# Substitutions in an antibody Fv against a DUF5615 domain-containing protein

The target is a DUF5615 domain-containing protein from the Microgenomates group, or possibly one domain of it: MSKKLKFIADESLEYSIVLWLRKLNYDVIAIAEDFPSLEDERVLEKATQETRIIITNDKDFGDLIFLKQLPHKGVVLLRFRTEVVKTKIKFLKSFLKNYSNKIINKFTVIDESKIRIRKSEDS

The starting binder is an antibody Fv: VH: EVQLLESGGGLVQPGGSLRLSCAASGFTFSDYFMAWVRQAPGKGLEWVSRISADSVRIHYADSVKGRFTISRDNSKNTLYLQMNSLRAEDTAVYYCAGYEVVHRKYRGDSSFGGFQHWGQGTLVTVSS VL: DIQMTQSPSSLSASVGDRVTITCRASQSISKGLAWYQQKPGKAPKLLIYKASKLQTGVPSRFSGSGSGTEFSLTISGLQPDDFATYYCQQLDGIPSTFGQGTKVEIK

Co-folded model of the target and the binder:
């Protein structure tokens, strides 16, 4: 049995996705539950300290990682055109099945057509 | 007509136990983060414990950790607080409170970030 | 723990007055602050969330401001119904601590 990933979901992620991840026994902190209004830099700092992968709809985490070069333990950015949560869950289910061991310390973008994974800690 | 109704308070000796219940109606209980907040006579509000909608995330104040257990039954729309090893300083009115965790298309109109719904409270007195 | 300090502990004011209550956090809580009103023998009522957002059904004479460590609740045009104790609560850290309260008395 592989070890389950640990996530932190910012306020942009649909709460039903948080609940779905927890049903799969992922350890998920939801910012909307525990730390409402926590700023994105503080969310990133917390995720790094606790070795959590950020899962988010907010593209601004890209700026924190690539422009400000802040440390992280992984970011999964959802860029779906649809707002239908069942559809997002369908893609996330396939994504986690196939990529869960490849996203640690990576910046990953998922949309309806493809998955893009970038390194961010090379210097 | 949101309603939260606490019950199960009463007089108990130090070292004793009580179980509080909070019956919820008028809203979708399973969408709510729930908490217990207490108020000693003549004193301010003190956060006691909270539980996520799915019971996966649970937190306690240090003063009650190991003695109190929060739980919920979403099929019965009920929140619980099992209180063991009660002490005189646990004497308070205990409030059930609800915090909606929702994502809206326009996030600026969400009301998360505060407890919107409160019960009237139930008194727990711990005295010899 | 994040300590929340309210001031003043009590105040007296007349109907129509503008009153301001302050709340200071021992460390930055961004905008993760709520304000509650509590009348004697009643449950608290949410007034303001995320430091400045007015809860549905709360009169517009209530307003909140602040970010970081300094916050205020303002009542513009105090009414007899506003006699109560007011609490701030931070929700940016665990435990989600309350201020000690501010009692507003109407002369």
């Amino acid at each position: 049995m592989s070890k389950k990933l640990k996530f932190i979901a910012d306020e942009s992620l649909e709460y039903s996705i948080v609940l779905w991840l927890r049903k799969l026994n992922y350890d998920v902190i939801a910012i909307a539950e525990d730390f409402p209004s926590l700023e994105d830099e503080r969310v990133l700092e917390k995720a790094t300290q606790e070795t959590r992968i950020i899962i988010t709809n907010d593209k601004d985490f890209g700026d924190l990682i690539f422009l400000k070069q802040l440390p992280h333990k992984g970011v999964v950015l959802l860029r779906f055109r649809t707002e239908v949560v069942k559809t997002k869950i369908k893609f996330l289910k396939s994504f986690l099945k196939n990529y869960s061991n490849k996203i640690i310390n990576k910046f990953t973008v998922i949309d309806e057509s493809k998955i893009r994974i970038r390194k961010s800690e090379d210097s | 007509e949101v309603q939260l109704l606490e019950s199960g308070g009463g007089l108990v000796q130090p070292g004793g136990s009580l179980r509080l219940s909070c019956a919820a109606s008028g809203f979708t209980f399973s969408d709510y983060f729930m908490a217990w907040v207490r108020q000693a006579p003549g004193k301010g509000l003190e956060w006691v414990s909270r539980i996520s909608a799915d019971s996966v995330r649970i937190h306690y104040a240090d003063s009650v950790k190991g003695r109190f257990t929060i739980s919920r039954d979403n099929s019965k729309n009920t929140l619980y607080l099992q209180m063991n090893s009660l002490r005189a300083e646990d004497t308070a009115v205990y409030y059930c409170a609800g915090y909606e965790v929702v994502h809206r298309k326009y996030r600026g109109d969400s009301s998360f970030g505060g407890f919107q719904h409160w019960g009237q409270g139930t008194l727990v007195t711990v005295s010899s | 723990d994040i300590q929340m300090t309210q001031s003043p502990s009590s105040l007296s004011a007349s109907v129509g007055d503008r009153v301001t209550i302050t709340c200071r956090a021992s460390q930055s809580i961004s905008k993760g602050l709520a304000w509650y009103q509590q009348k004697p023998g009643k449950a608290p009522k949410l007034l303001i969330y995320k430091a400045s957002k007015l809860q549905t059904g709360v009169p517009s004479r209530f307003s909140g401001s602040g970010s970081g460590t300094e916050f205020s609740l303002t009542i513009s045009g105090l009414q007899p119904d506003d006699f109560a104790t007011y609490y701030c609560q931070q929700l940016d850290g665990i435990p989600s601590t309350f201020g000690q309260g501010t009692k507003v008395e109407i002369k």

Numbering runs sequentially along each chain, without an antibody numbering scheme. All structures and binding effects here are predicted by computation rather than measured.

The site centres on the target's helical Ala32, Glu33 and Asp34 and the following loop, Phe35 to Glu39. It also includes the loop from Glu11 to Glu14 and a helix bearing Tyr15, Leu19 and Arg22. The heavy chain covers most of this surface, while the light chain lies mainly over Asp34 to Arg42.

## Candidate 1: heavy-chain p.Arg57Ile

The p.Arg57Ile variant is predicted to bind far worse than the starting design. In CDR-H2, Arg57 forms a salt bridge with target Asp34 and rests against Arg22 and Ile29, despite the nearby positive charges of Arg22 and Arg52. With isoleucine, no reliable binding arrangement emerges. Arginine's reach and its pairing with Asp34 probably outweigh the repulsion.

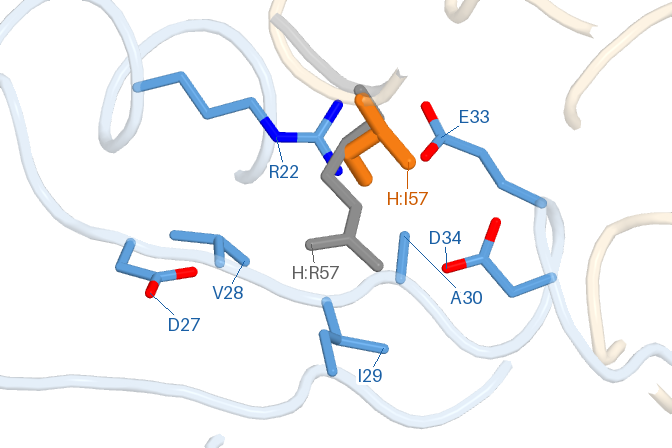
Heavy-chain p.Arg57Ile is superposed on the earlier pose near target Arg22, Ile29 and Asp34, with the old side chain gray, the new one orange and target residues blue. Dashes in these pictures mark polar contacts in a single prediction; some don't hold up in repeat predictions, and the text doesn't count them.

## Candidate 2: heavy-chain p.His103Tyr

With p.His103Tyr in CDR-H3, the predicted hold on the target is tighter, making this the best design so far. Both rings lie against target Glu14, though tyrosine offers more surface. Heavy-chain Tyr99 gains a hydrogen bond to the target's Glu33 backbone. Target Glu11 gains one with heavy-chain Ser111 but loses heavy-chain Phe112 and light-chain Lys50 as partners. The benefit may therefore come partly from the loop resettling.

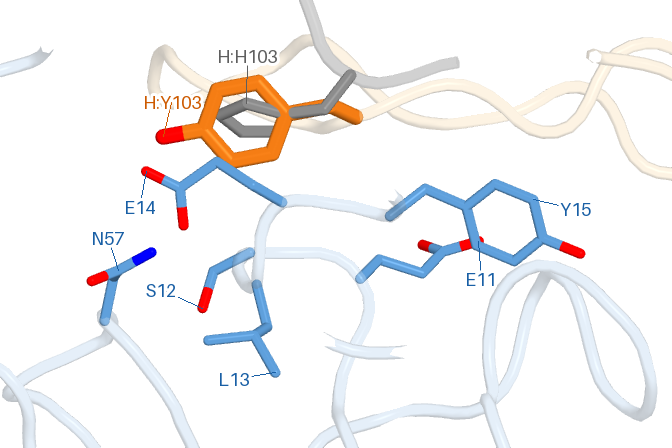
Heavy-chain p.His103Tyr is shown with target Leu13, Glu14 and Tyr15.

## Candidate 3: heavy-chain p.Ala53Pro

The p.Ala53Pro variant's predicted affinity sinks far below that of the best design so far. Ala53 in CDR-H2 sits against target Tyr15, whereas the proline variant has no dependable placement. Proline restricts the backbone, which may be awkward among these particular neighbours, but the contacts do not establish a cause.

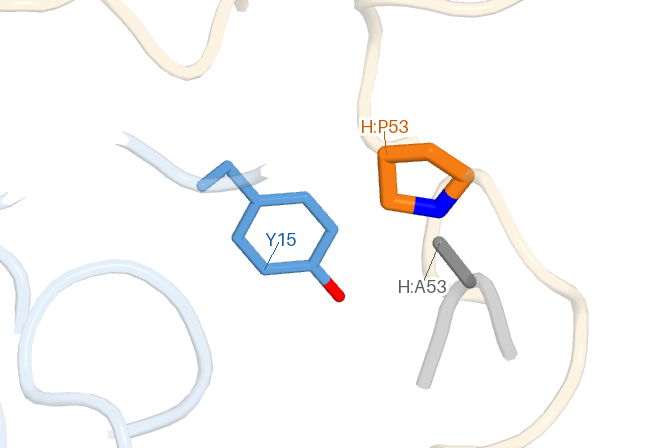
Heavy-chain p.Ala53Pro is shown beside target Tyr15.

## Candidate 4: heavy-chain p.Phe33His and p.Val101Tyr

When p.Phe33His and p.Val101Tyr are introduced, the modelled complex is far weaker. Phe33 in CDR-H1 leans on target Glu33, and Val101 in CDR-H3 nestles among target Tyr15, Ala32 and Glu33. The variant's position on the target is uncertain. Histidine adds polarity and tyrosine adds bulk in a snug region, so either could be responsible.

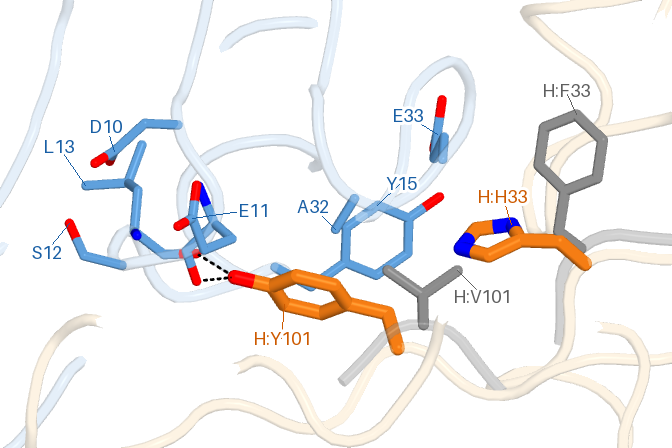
Heavy-chain p.Phe33His and p.Val101Tyr are shown with target Tyr15, Ala32 and Glu33.

## Candidate 5: heavy-chain p.Asp54Asn and p.Gly113Leu, light-chain p.Ser30Thr

The variant combining p.Asp54Asn, p.Gly113Leu and p.Ser30Thr is predicted to bind far worse. Heavy-chain Asp54 contacts target Leu19 and forms a salt bridge with Arg22, which neutral asparagine cannot keep. Heavy-chain Gly113 only grazes target Pro36, as light-chain Ser30 does Glu39 and Arg42. No convincing complex emerges, and the lost charge cannot be separated from the added bulk.

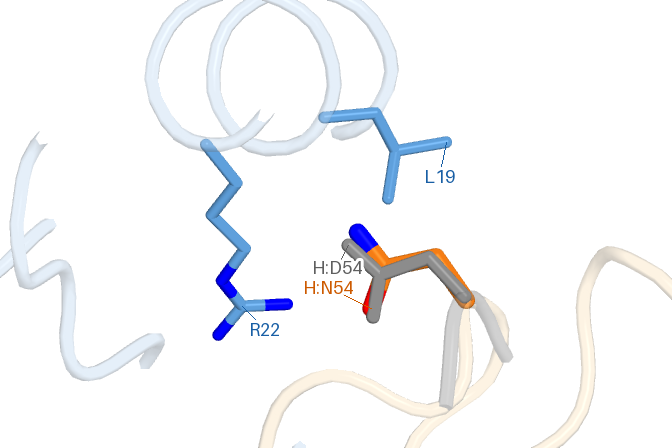
Heavy-chain p.Asp54Asn is superposed on the earlier pose beside target Leu19 and Arg22.

## Candidate 6: light-chain p.Ile94Tyr

With p.Ile94Tyr, the predicted hold is far looser. Ile94 in CDR-L3 fits against target Asp34 and Phe35, but the tyrosine variant cannot be placed reliably. A long, rigid ring may not fit where a compact aliphatic side chain does.

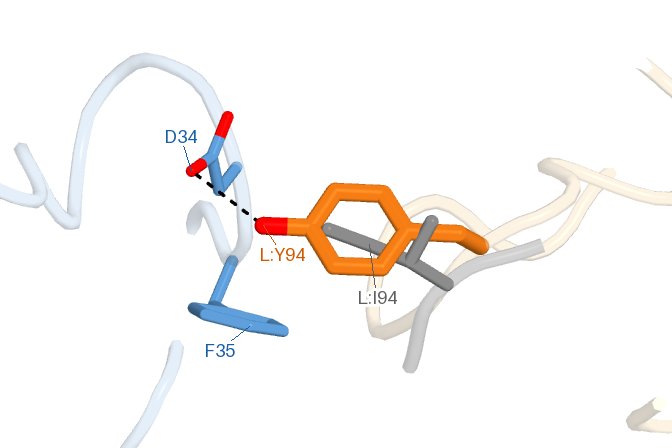
Light-chain p.Ile94Tyr is shown with target Asp34 and Phe35.

## Candidate 7: heavy-chain p.Arg50Ile, light-chain p.Ile94Arg

With p.Arg50Ile and p.Ile94Arg, expected affinity falls far below that of the best design so far. Heavy-chain Arg50 in CDR-H2 forms a salt bridge with target Asp34 and a hydrogen bond to the Glu33 backbone, and isoleucine's side chain can do neither. Light-chain position 94 meanwhile trades its hydrophobic side chain for a charged one. No trustworthy arrangement results, so the new arginine apparently does not compensate, although either substitution could do the harm.

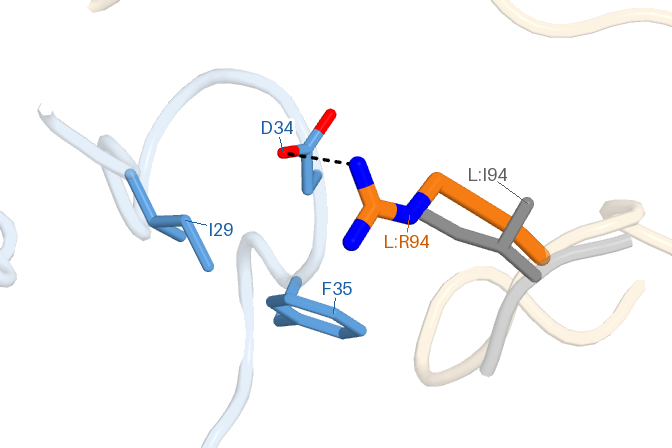
Light-chain p.Ile94Arg is shown with target Ile29, Asp34 and Phe35.

## Candidate 8: heavy-chain p.Gly114Arg

When p.Gly114Arg is introduced, the modelled complex is weaker and its geometry uncertain. Gly114 in CDR-H3 has no persistent contact with the target, so no lost contact explains this. Replacing a flexible glycine might alter the loop's shape.

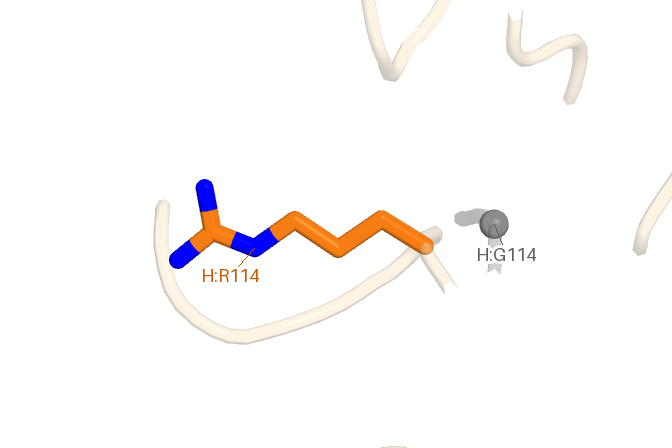
Heavy-chain p.Gly114Arg is shown, with no target residue close enough to draw.

## Candidate 9: heavy-chain p.Phe33Leu and p.Gly114Arg, light-chain p.Leu91Trp

The variant combining p.Phe33Leu, p.Gly114Arg and p.Leu91Trp is predicted to bind better and becomes the best design so far. Heavy-chain Leu33 keeps the contact with target Glu33, and light-chain Trp91 in CDR-L3 keeps that with Pro36. Heavy-chain Arg114 makes no lasting target contact. Elsewhere in the heavy chain, Phe112 reaches target Ser37, while Arg57 leaves Ile29 and Tyr99 leaves Glu33.

Aromatic rings often stack well on proline, so Trp91 is a plausible contributor. Since p.Gly114Arg alone is unfavorable, its companions probably offset it or change its effect, but neither is tested alone.

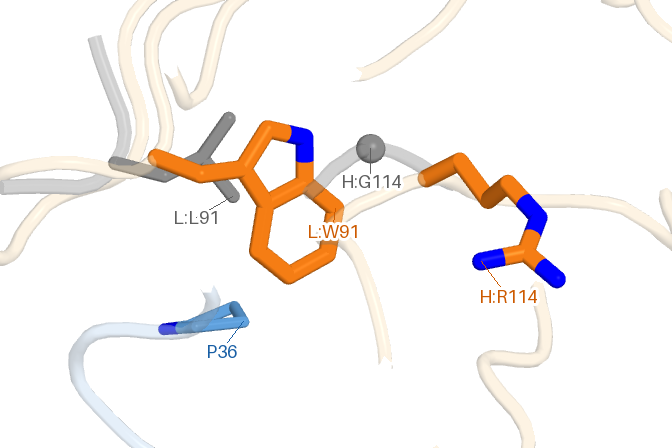
Light-chain p.Leu91Trp and heavy-chain p.Gly114Arg are shown with target Pro36.

## Candidate 10: heavy-chain p.Tyr106Arg

With p.Tyr106Arg, the predicted hold is neither tighter nor looser, and the substitution is not kept. Neither side chain at this CDR-H3 position engages the target steadily. Heavy-chain Arg104 gains salt bridges with target Asp10 and Asp58, and heavy-chain Arg57 returns to Ile29, without a net benefit. Extra salt bridges need not help, perhaps because exposed charges already interact well with water.

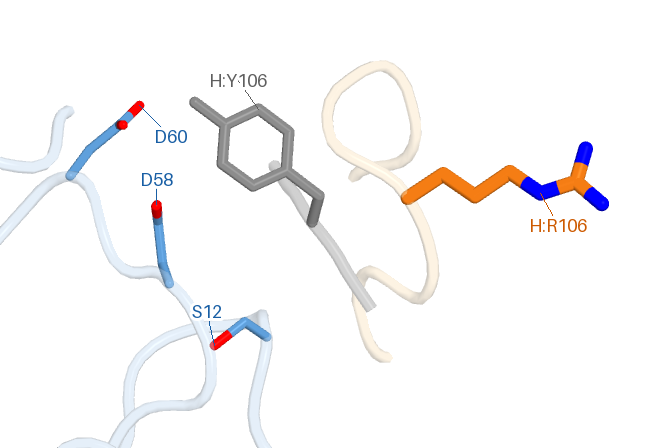
Heavy-chain p.Tyr106Arg is shown with target Ser12, Asp58 and Asp60.

## Candidate 11: heavy-chain p.Ala53Pro

The p.Ala53Pro variant's predicted affinity rises above that of the best design so far, and the substitution is carried forward. Pro53 retains alanine's contact with target Tyr15 and also touches Glu33. Heavy-chain Tyr103 shifts from target Leu13 to Tyr15, while heavy-chain Val101 loses contact with Tyr15.

Candidate 3 has the same substitution and the opposite outcome, and the two differ only by the substitutions from candidate 9. Perhaps the smaller heavy-chain Leu33, which also contacts target Glu33, leaves room for proline.

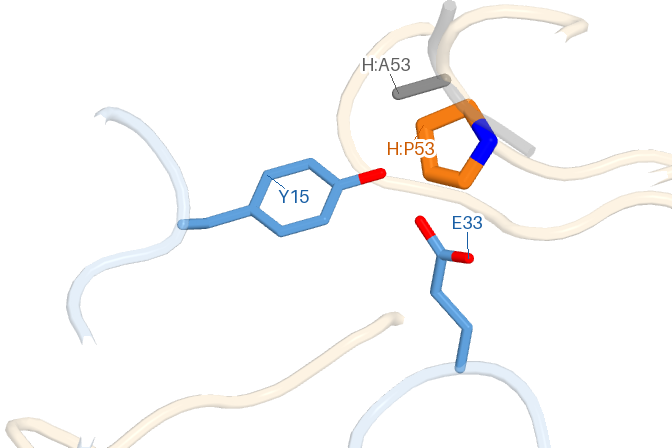
Heavy-chain p.Ala53Pro is shown with target Tyr15 and Glu33.

## Candidate 12: heavy-chain p.Phe112Gly, light-chain p.Ile94Leu

When p.Phe112Gly and p.Ile94Leu are introduced, the modelled complex is tighter, and both are kept. In CDR-H3, Phe112 rests on target Ser37, whereas Gly112 hydrogen-bonds to it through the backbone. Removing the ring may let the loop approach more closely. Light-chain Leu94 preserves the contacts with target Asp34 and Phe35. Heavy-chain Arg107 gains a salt bridge with target Asp58, while heavy-chain Arg104 loses a backbone hydrogen bond to Glu11. This candidate alone cannot apportion the credit.

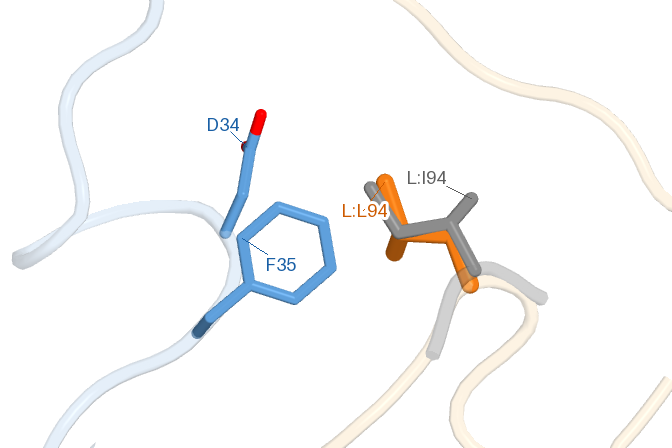
Light-chain p.Ile94Leu is shown with target Asp34 and Phe35.

## Candidate 13: heavy-chain p.Val102Pro

The p.Val102Pro variant is predicted to bind better and becomes the best design so far. Val102 in CDR-H3 has no consistent target contact, but Pro102 settles against target Ala32. Its neighbour Tyr103 gains a backbone hydrogen bond with target Tyr15, and both touches and hydrogen-bonds to Ser16. Salt bridges disappear between heavy-chain Lys105 and target Glu83, and between heavy-chain Arg107 and target Asp40 and Asp58. Proline probably steadies a loop shape whose close fit is worth more than those charge pairs.

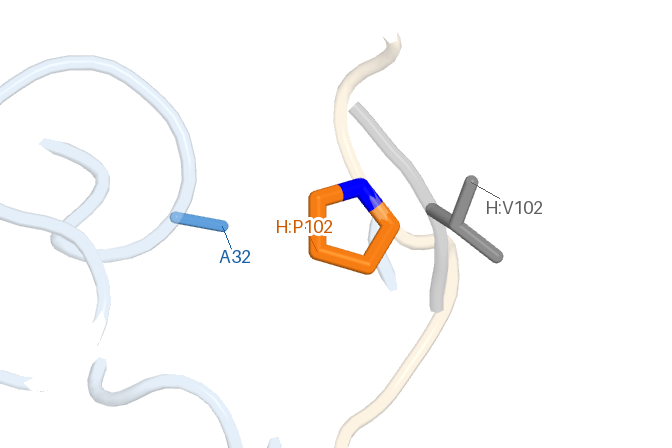
Heavy-chain p.Val102Pro is shown beside target Ala32.

## Candidate 14: light-chain p.Leu94Ile

With p.Leu94Ile, the predicted hold is about the same, so leucine stays. Both isomers lie against target Asp34 and Phe35. The backbone hydrogen bond from heavy-chain Gly112 to target Ser37, absent from the best design so far, reappears without clear benefit. The tie suggests that p.Phe112Gly drives the gain in candidate 12, although the background has since changed.

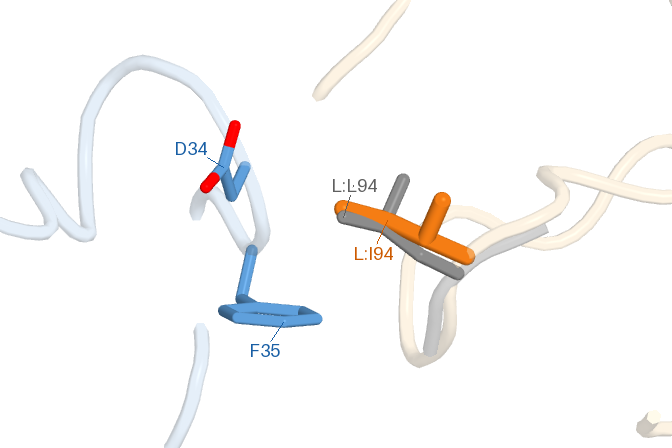
Light-chain p.Leu94Ile is shown with target Asp34 and Phe35.

## The final design

Candidate 13 is the best overall, with a confidently modelled interface and predicted binding far better than at the start. It carries heavy-chain p.Phe33Leu, p.Ala53Pro, p.Val102Pro, p.His103Tyr, p.Phe112Gly and p.Gly114Arg, with light-chain p.Leu91Trp and p.Ile94Leu.

Its sequence is: VH: EVQLLESGGGLVQPGGSLRLSCAASGFTFSDYLMAWVRQAPGKGLEWVSRISPDSVRIHYADSVKGRFTISRDNSKNTLYLQMNSLRAEDTAVYYCAGYEVPYRKYRGDSSGGRFQHWGQGTLVTVSS VL: DIQMTQSPSSLSASVGDRVTITCRASQSISKGLAWYQQKPGKAPKLLIYKASKLQTGVPSRFSGSGSGTEFSLTISGLQPDDFATYYCQQWDGLPSTFGQGTKVEIK

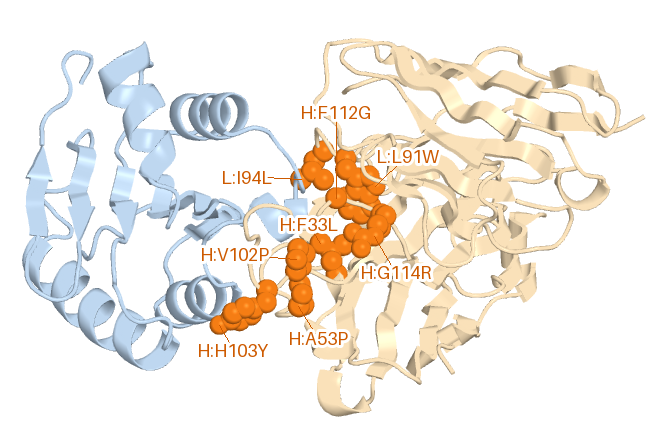
The final complex shows the target in pale blue, the binder in pale orange and side chains that differ from the start as orange spheres.

## What this target wants from a binder

The predictions favor charged anchors in CDR-H2: heavy-chain Arg50 and Arg57 for target Asp34, and heavy-chain Asp54 for target Arg22. Only Arg57 is tested alone. Light-chain Asp92 also pairs with target Arg42, but is never varied.

Around target Tyr15, Ala32 and Glu33, they favor compact nonpolar side chains: heavy-chain Leu33, Val101 and Pro102, plus Pro53 once the substitutions from candidate 9 are present. Heavy-chain Tyr103 suits target Glu14 to Ser16, and glycine appears to suit heavy-chain position 112 near Ser37. In the light chain, the favored design places Trp91 on target Pro36, and either leucine or isoleucine serves at position 94 against Asp34 and Phe35.

The predictions argue against removing the charged anchors, placing tyrosine at light-chain position 94 and, less certainly, enlarging heavy-chain Val101 or putting arginine at light-chain position 94. Arginine added alone at heavy-chain position 106 or 114 brings no predicted gain, and a substitution's value can reverse when other positions change.